The target was the bacterial thiamine biosynthesis protein ThiS.

Target sequence: MPDVAPAAATVHVEFAASLQRHQACPPQRVAPGSLRSVLEAALAGVPALAGYVFDDQRHVRRHVAVFVNGQMVHDRQRLDGALAGGDRVLVLQALTGG

Starting antibody Fv, with heavy (H:) and light (L:) chains each numbered sequentially: VH: QVQLVQSGAEVKKPGSSVKVSCKASGGTFSNFFIHWVRQAPGQGLEWIGRIFPFFSLTNYNQKFKGRATITADKSTSTAYMELSSLRSEDTAVYYCARESTHKERLLAYWGQGTLVTVSS VL: QIQLTQSPSSLSASVGDRVTITCSASSSVDLLYWYQQKPGKAPKAWIYYASNLQSGVPSRFSGSGSGTDYTLTISSLQPEDFATYYCQQAYFPPYTFGGGTKVEIK

Computed backbone of the complex, before any changes:
Amino acid sequence: MPDVAPAAATVHVEFAASLQRHQACPPQRVAPGSLRSVLEAALAGVPALAGYVFDDQRHVRRHVAVFVNGQMVHDRQRLDGALAGGDRVLVLQALTGG
Amino acid sequence: QVQLVQSGAEVKKPGSSVKVSCKASGGTFSNFFIHWVRQAPGQGLEWIGRIFPFFSLTNYNQKFKGRATITADKSTSTAYMELSSLRSEDTAVYYCARESTHKERLLAYWGQGTLVTVSS
Amino acid sequence: QIQLTQSPSSLSASVGDRVTITCSASSSVDLLYWYQQKPGKAPKAWIYYASNLQSGVPSRFSGSGSGTDYTLTISSLQPEDFATYYCQQAYFPPYTFGGGTKVEIK
Repeated sequence: MPDVAPAAATVHVEFAASLQRHQACPPQRVAPGSLRSVLEAALAGVPALAGYVFDDQRHVRRHVAVFVNGQMVHDRQRLDGALAGGDRVLVLQALTGG
Repeated sequence: QVQLVQSGAEVKKPGSSVKVSCKASGGTFSNFFIHWVRQAPGQGLEWIGRIFPFFSLTNYNQKFKGRATITADKSTSTAYMELSSLRSEDTAVYYCARESTHKERLLAYWGQGTLVTVSS
Repeated sequence: QIQLTQSPSSLSASVGDRVTITCSASSSVDLLYWYQQKPGKAPKAWIYYASNLQSGVPSRFSGSGSGTDYTLTISSLQPEDFATYYCQQAYFPPYTFGGGTKVEIK
């Protein structure tokens, strides 16, 4: 099926190279919404990564960092910040023995 | 405004190493990928690799794995690319580039380039 | 790794001509970008996501394509468009470039 609307209409989520060790992961384009809804929708496209990003309480794991447009998100629990079309989310896992 | 300023031109002998620096200003350094791309004289662009400085996370073009080492120093907002075991075919202009804030993997900001000449 | 073949490698055209250059990928890519490079200068981001113009890029430029076949078109060539144009896939590492298309003005 054809691509979704242009970049201005979607949120772009990239899982970084460290997380890509577990699976090749092209960037995900998802509907705007809360950071939680955006992350969950992106992980539906790459479900093998979900356990590496979220813990059992559905909080962002401590060795994972989330950046929105280059600004680090410090809240790991509520993830209720609103994201708009054209926003870029970058999700990274710190290397622990690389 | 984001600026990337690279170290000066270098002349090297085959078998030696070179380390090119790329100092960033005008934005947050550690939270954006910095890429390295080279261009041999009269030739096209060749992707070497990238680093995310916050975690020192790297990806390399397999062609350069074992010879290229990309690092970053967050305290000086400077990325480095070191290429070892130099050969004449490594003669090129080496560029650093930072990804766009909003467009994933788009190389939006480029350094001025560093000419590395490898001569026998 | 994904190979990008640009065609033609060079071309010569008159001011006002319509110019089309192509980029063909060895396998399907979802992120395809174009860069403009003038002699002695670093490349500039020109077109992102196959068809979206970077800020400051004149509207005579357009990009199209999907999957393996992409084009960059200049509807009415101007003297300042003299440059080499590179496609790049940003889909799967290594993030390879095409060989470039040198556009010369007659």

All structures and effects on binding described here were predicted by computation, and none was measured.

## Variant 1: H:Lys103→Glu

The substitution H:Lys103→Glu, in CDR-H3, was predicted to impair binding relative to the starting design. The lysine had only grazed the target's Arg88, yet with glutamate in its place the antibody could not be positioned reliably. An acid near an arginine might have seemed attractive, and so faint an original contact did not explain the setback. The starting design remained the running best.

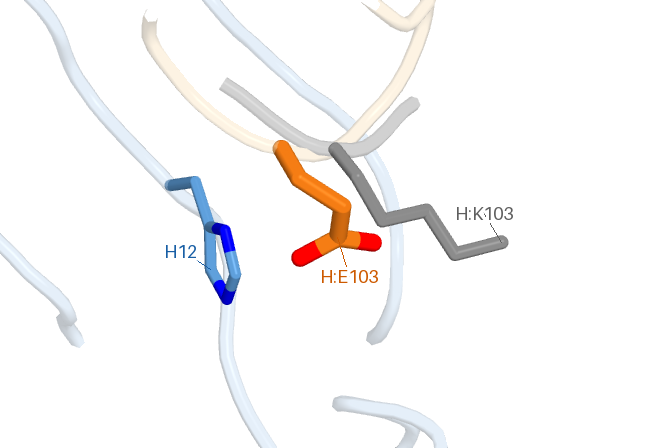
H:Lys103→Glu near the target's His12, with the old side chain in gray, the new one in orange and the target residue in blue. The close-ups each come from a single predicted structure, whose polar contacts are dashed; the text follows the consensus of the predictions, so the two can differ.

## Variant 2: H:Phe55→Trp

With H:Phe55→Trp, in CDR-H2, the modelled interaction became much weaker. Phenylalanine had rested against a largely nonpolar patch formed by the target's Ala65, Leu92, Gln93 and Ala94, whereas the variant had no dependable binding geometry. Tryptophan preserved the aromatic character, so its larger double ring was the likely difficulty.

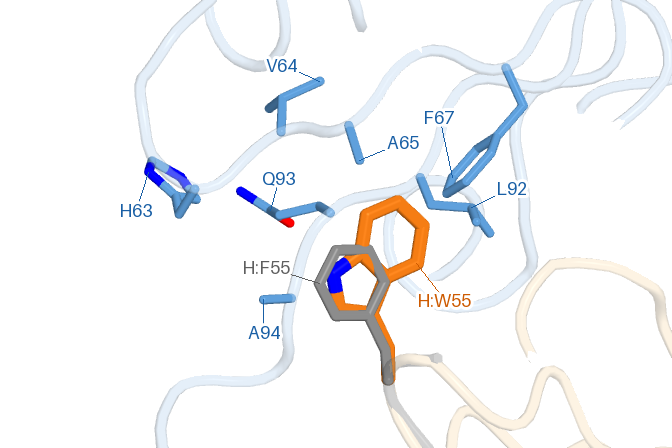
H:Phe55→Trp laid onto the earlier design's pose, among target residues including Ala65, Leu92, Gln93 and Ala94.

## Variant 3: H:Phe52→Trp

In the same loop, H:Phe52→Trp came out far behind in the prediction. The original ring had lain against the target's Phe67, Leu90 and Leu92, hydrophobic strand residues well suited to a phenyl group. No trustworthy arrangement emerged with tryptophan, which suggested that the fit was already close and left little room for more bulk.

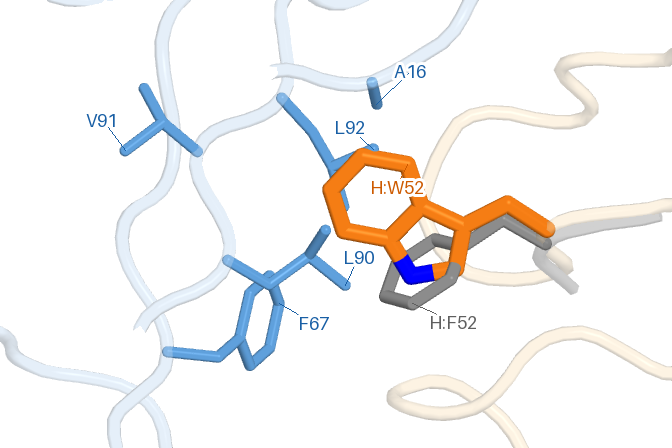
H:Phe52→Trp superimposed on the earlier design's pose, with target residues including Phe67, Leu90 and Leu92.

## Variant 4: H:His102→Gly

The modelled interface deteriorated sharply with H:His102→Gly in CDR-H3. Histidine had both leaned on the target's Asn69 and formed a hydrogen bond to it, and the glycine variant could not be placed with confidence. Removing the side chain probably cost that attachment and may also have made the loop more flexible.

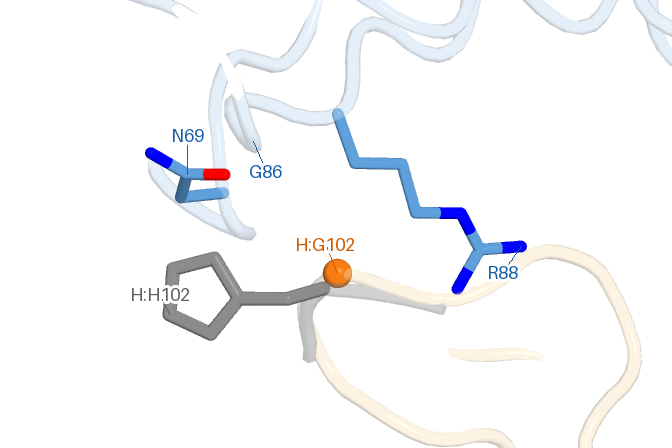
H:His102→Gly laid onto the earlier design's pose, beside the target's Asn69, Gly86 and Arg88.

## Variant 5: H:Glu104→Leu

Predicted binding was greatly improved by H:Glu104→Leu, also in CDR-H3. Glutamate had sat against the target's His12, Pro27 and Arg88, with a hydrogen bond to His12. Leucine kept those neighbours but gave up the bond, and elsewhere H:Phe54 lost contact with the target's Phe67.

A histidine ring, a proline ring and the hydrocarbon stem of an arginine can all accommodate a nonpolar partner. Leucine plausibly covered this surface without the cost of stripping water from a charged group. This variant became the running best.

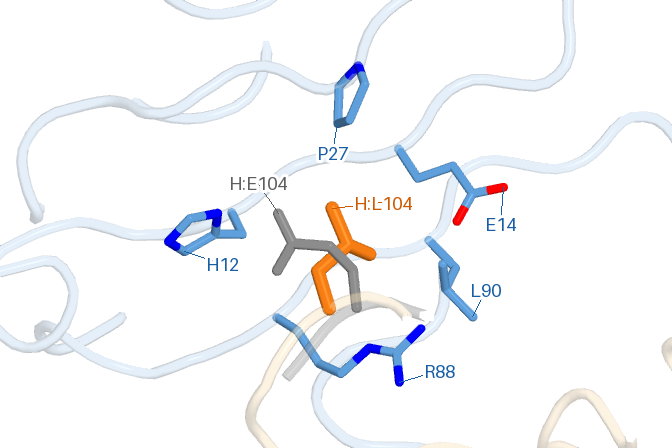
H:Glu104→Leu among the target's His12, Glu14, Pro27, Arg88 and Leu90.

## Variant 6: H:Phe54→Leu

H:Phe54→Leu, in CDR-H2, made the modelled interaction stronger. In the running best, phenylalanine had touched the target's Met72. Leucine met the target's Phe67 instead, while L:Phe92 lost its contact with the target's Ala24. The benefit may have come from shedding a bulky, rigid ring, since the exchange of neighbours did not by itself establish a cause. The substitution was carried forward alongside H:Leu104.

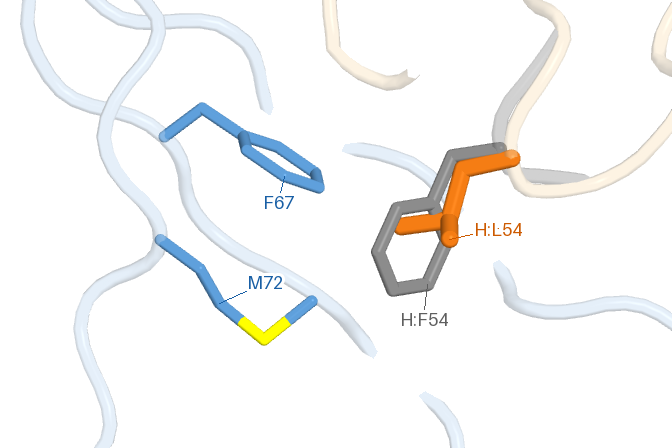
H:Phe54→Leu beside the target's Phe67 and Met72.

## Variant 7: L:Pro93→Val

Predicted binding was essentially unchanged by L:Pro93→Val in CDR-L3. Neither residue made a lasting contact with the target, which probably accounted for the tolerance. Elsewhere, the target's Glu14 gained a contact with H:Leu104 and was no longer close to the like-charged H:Glu99, while H:Leu57 and L:Phe92 parted from the target's Ser18 and Pro26, respectively. These shifts brought no net advantage, and proline was retained.

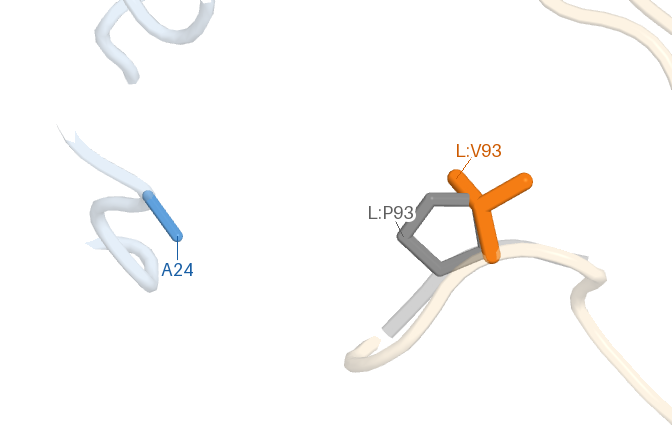
L:Pro93→Val shown with the target's Ala24.

## Variant 8: H:Ser100→Ile

The CDR-H3 substitution H:Ser100→Ile was predicted to impair binding severely. Serine had formed a hydrogen bond to the target's Arg88 through its backbone, which isoleucine could in principle also have done. The variant nevertheless yielded no reliable complex and was set aside. A bulky, branched side chain may have disturbed the loop shape that presented this backbone to the target.

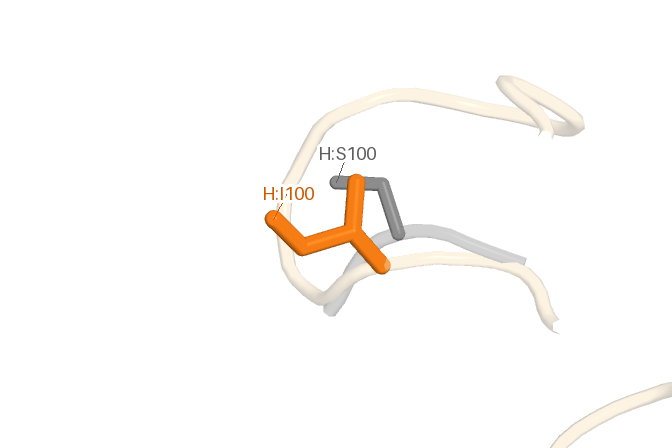
H:Ser100→Ile laid onto the earlier design's pose, with no target residue near enough to be drawn.

## Variant 9: L:Tyr49→Phe

L:Tyr49→Phe, in CDR-L2, came out about level with the running best in the prediction. Tyrosine had contacted the target's Ala7, Ala8 and His12 and formed a hydrogen bond to the histidine. Phenylalanine stayed against Ala7 and His12, losing the bond and the Ala8 contact. The hydroxyl therefore appeared to add little, perhaps because water could satisfy it equally well. The running best kept its tyrosine.

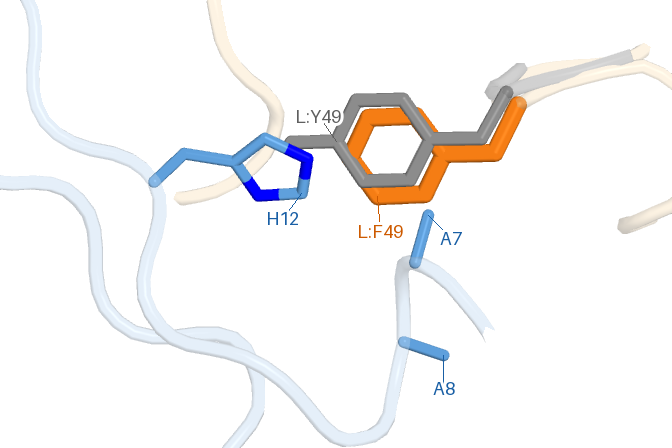
L:Tyr49→Phe beside the target's Ala7, Ala8 and His12.

## Variant 10: H:Phe32→Thr

After H:Phe32→Thr in CDR-H1, predicted binding was greatly reduced. Phenylalanine had covered the target's Gly70, whereas threonine found no steady partner. H:Asn31 also stopped resting against Gly70, and H:Thr101 lost its contact with the target's Asn69. Glycine leaves the backbone accessible to a broad, flat ring, and the wider losses suggested that this ring also helped seat its neighbours on the target loop. Phenylalanine stayed.

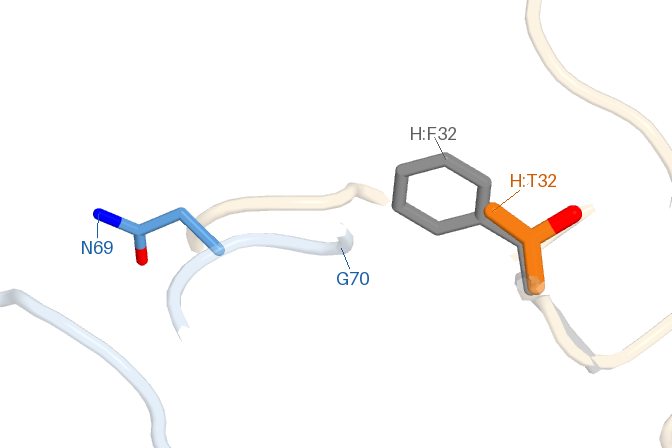
H:Phe32→Thr next to the target's Asn69 and Gly70.

## Variant 11: H:Thr101→His

The modelled interaction grew weaker with H:Thr101→His in CDR-H3. Threonine had lain against the target's Asn69, and histidine preserved that contact while adding a hydrogen bond to the Asn69 backbone. The contacts alone thus did not explain the result. Accommodating and dehydrating the larger side chain may have cost more than the bond returned, and the substitution was dropped.

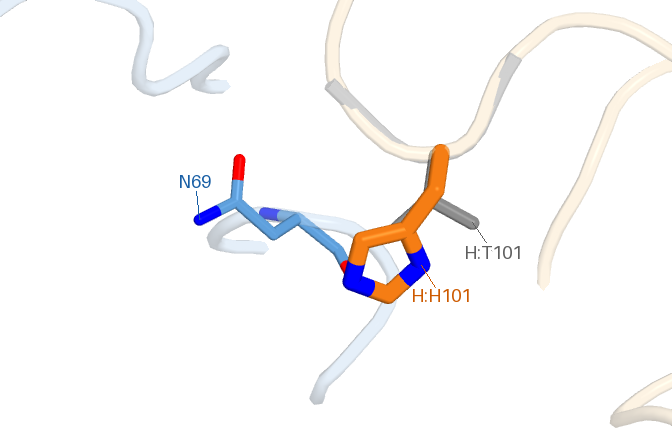
H:Thr101→His beside the target's Asn69.

## Variant 12: L:Asp30→Asn

L:Asp30→Asn, in CDR-L1, fell far behind the running best in the prediction. Aspartate had formed a salt bridge with the target's Arg29, whereas asparagine reached it only with a backbone hydrogen bond. H:Leu104 gained a contact with the target's Arg88, but H:Leu57 and L:Phe92 lost theirs with its Ser18 and Pro26. Because aspartate and asparagine are nearly the same size, the missing charge was the most likely cause. Aspartate was kept.

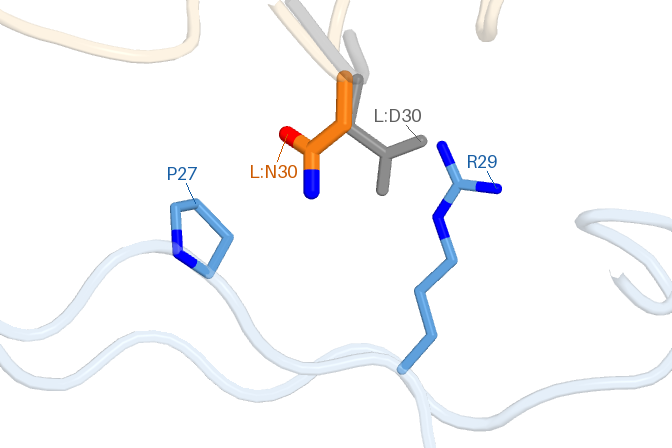
L:Asp30→Asn with the target's Pro27 and Arg29.

## Variant 13: H:Thr101→Ser

The modelled interface improved with H:Thr101→Ser in CDR-H3. Threonine's contact with the target's Asn69 gave way to a hydrogen bond from the serine backbone to the target's Arg88. H:Leu104 also settled against Arg88, while H:Leu57 left the target's Ser18.

Taken with the histidine result, this suggested that a small residue let the loop sit more comfortably against Arg88. Serine joined H:Leu54 and H:Leu104 in the running best.

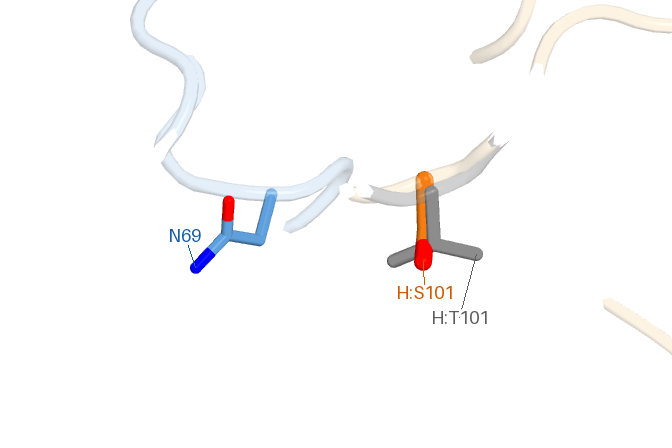
H:Thr101→Ser beside the target's Asn69.

## Variant 14: H:His102→Gln

At the adjacent position, H:His102→Gln was predicted to impair binding. Glutamine still touched the target's Asn69 but did not reproduce histidine's hydrogen bond, and a new contact between H:Leu57 and the target's Leu92 did not make up the difference. As with glycine earlier, the result pointed to a role for the histidine ring, which may have held a polar atom at a suitable angle. Histidine remained in place.

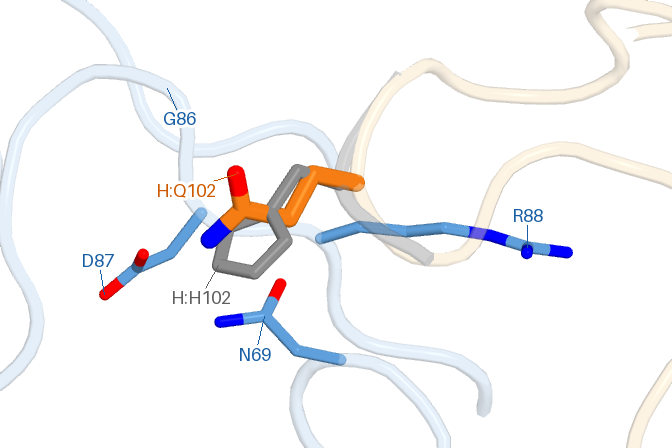
H:His102→Gln among the target's Asn69, Gly86, Asp87 and Arg88.

## Variant 15: H:Phe55→Trp

Introduced this time into the updated running best, H:Phe55→Trp made the modelled interaction far weaker. Phenylalanine had nestled against the target's Ala65, Phe67, Leu92 and Ala94, and tryptophan again left the binding geometry uncertain. The smaller neighbour at H:54 had apparently not made room for it, and the substitution was not kept.

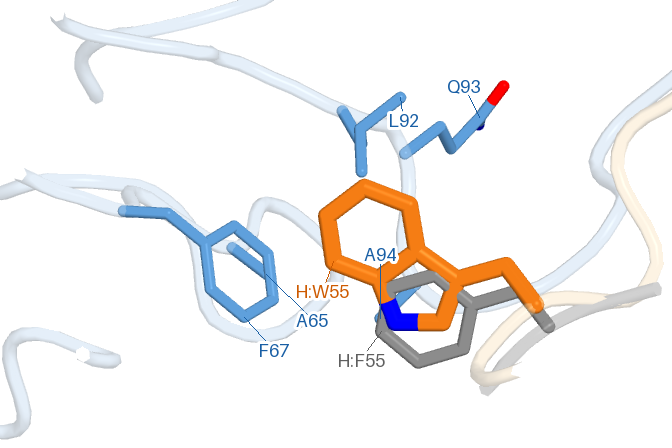
H:Phe55→Trp superimposed on the earlier design's pose, with the target's Ala65, Phe67, Leu92, Gln93 and Ala94.

## Variant 16: H:Leu54→Ser

H:Leu54→Ser, in CDR-H2, left predicted binding about the same. Leucine had touched the target's Phe67, whereas serine made no persistent contact. The hydrogen bond from H:Asn31 to the target's Gly70 also disappeared, as did the contacts of H:Ser101 and H:Leu104 with the target's Arg88.

Why these losses cost so little was unclear. The result did suggest that the earlier gain at H:54 owed more to removing phenylalanine than to any contact made by leucine. The running best was left as it stood.

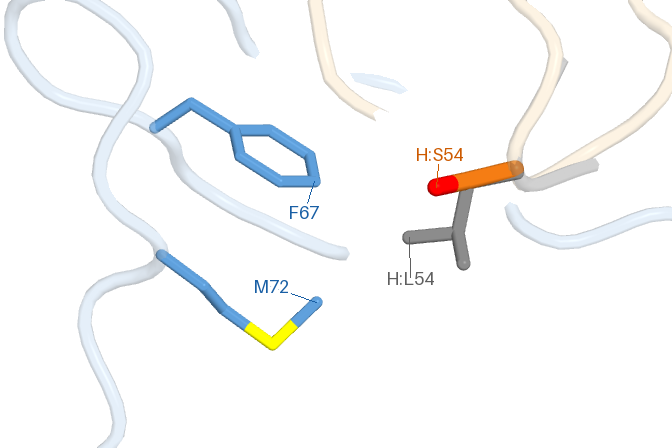
H:Leu54→Ser beside the target's Phe67 and Met72.

## The resulting design

The best design overall was variant 13, which combined H:Phe54→Leu, H:Thr101→Ser and H:Glu104→Leu. It came out far ahead of the starting design in the prediction, and its interface was modelled with confidence.

Final sequence: VH: QVQLVQSGAEVKKPGSSVKVSCKASGGTFSNFFIHWVRQAPGQGLEWIGRIFPLFSLTNYNQKFKGRATITADKSTSTAYMELSSLRSEDTAVYYCARESSHKLRLLAYWGQGTLVTVSS VL: QIQLTQSPSSLSASVGDRVTITCSASSSVDLLYWYQQKPGKAPKAWIYYASNLQSGVPSRFSGSGSGTDYTLTISSLQPEDFATYYCQQAYFPPYTFGGGTKVEIK

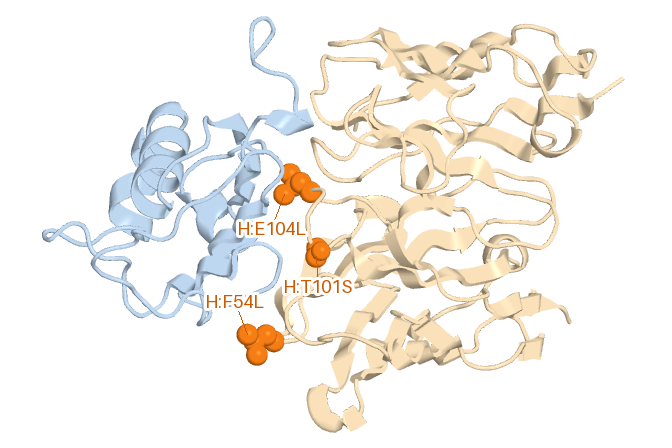
The whole final complex, with the target in pale blue, the binder in pale orange and the side chains that differ from the start as orange spheres.

## What ThiS asked of a binder

The predictions favored nonpolar side chains of well-matched size. Phenylalanines at H:52 and H:55 covered the target's hydrophobic surface around Phe67 and Leu92, and H:Phe32 lay over its Gly70. At H:104, leucine was much preferred to glutamate against the target's His12, Pro27 and Arg88.

Among polar contacts, they favored a negative charge at L:30 facing the target's Arg29, and histidine at H:102 bonding to its Asn69. Serine was the best residue tried at H:100 and H:101, where the backbone engaged the target's Arg88. The final model also held salt bridges from H:Arg50 and H:Arg105 to the target's Glu14 and from H:Glu99 to its Arg88, although no variant tested these.

Some positions were more forgiving: H:54 accepted leucine or serine, L:49 tyrosine or phenylalanine, and L:93 proline or valine. The predictions argued against tryptophan at H:52 or H:55, bulkier residues at H:100 or H:101, and glutamate at H:103. They also disfavored giving up the ring at H:32, the histidine at H:102 or the charge at L:30.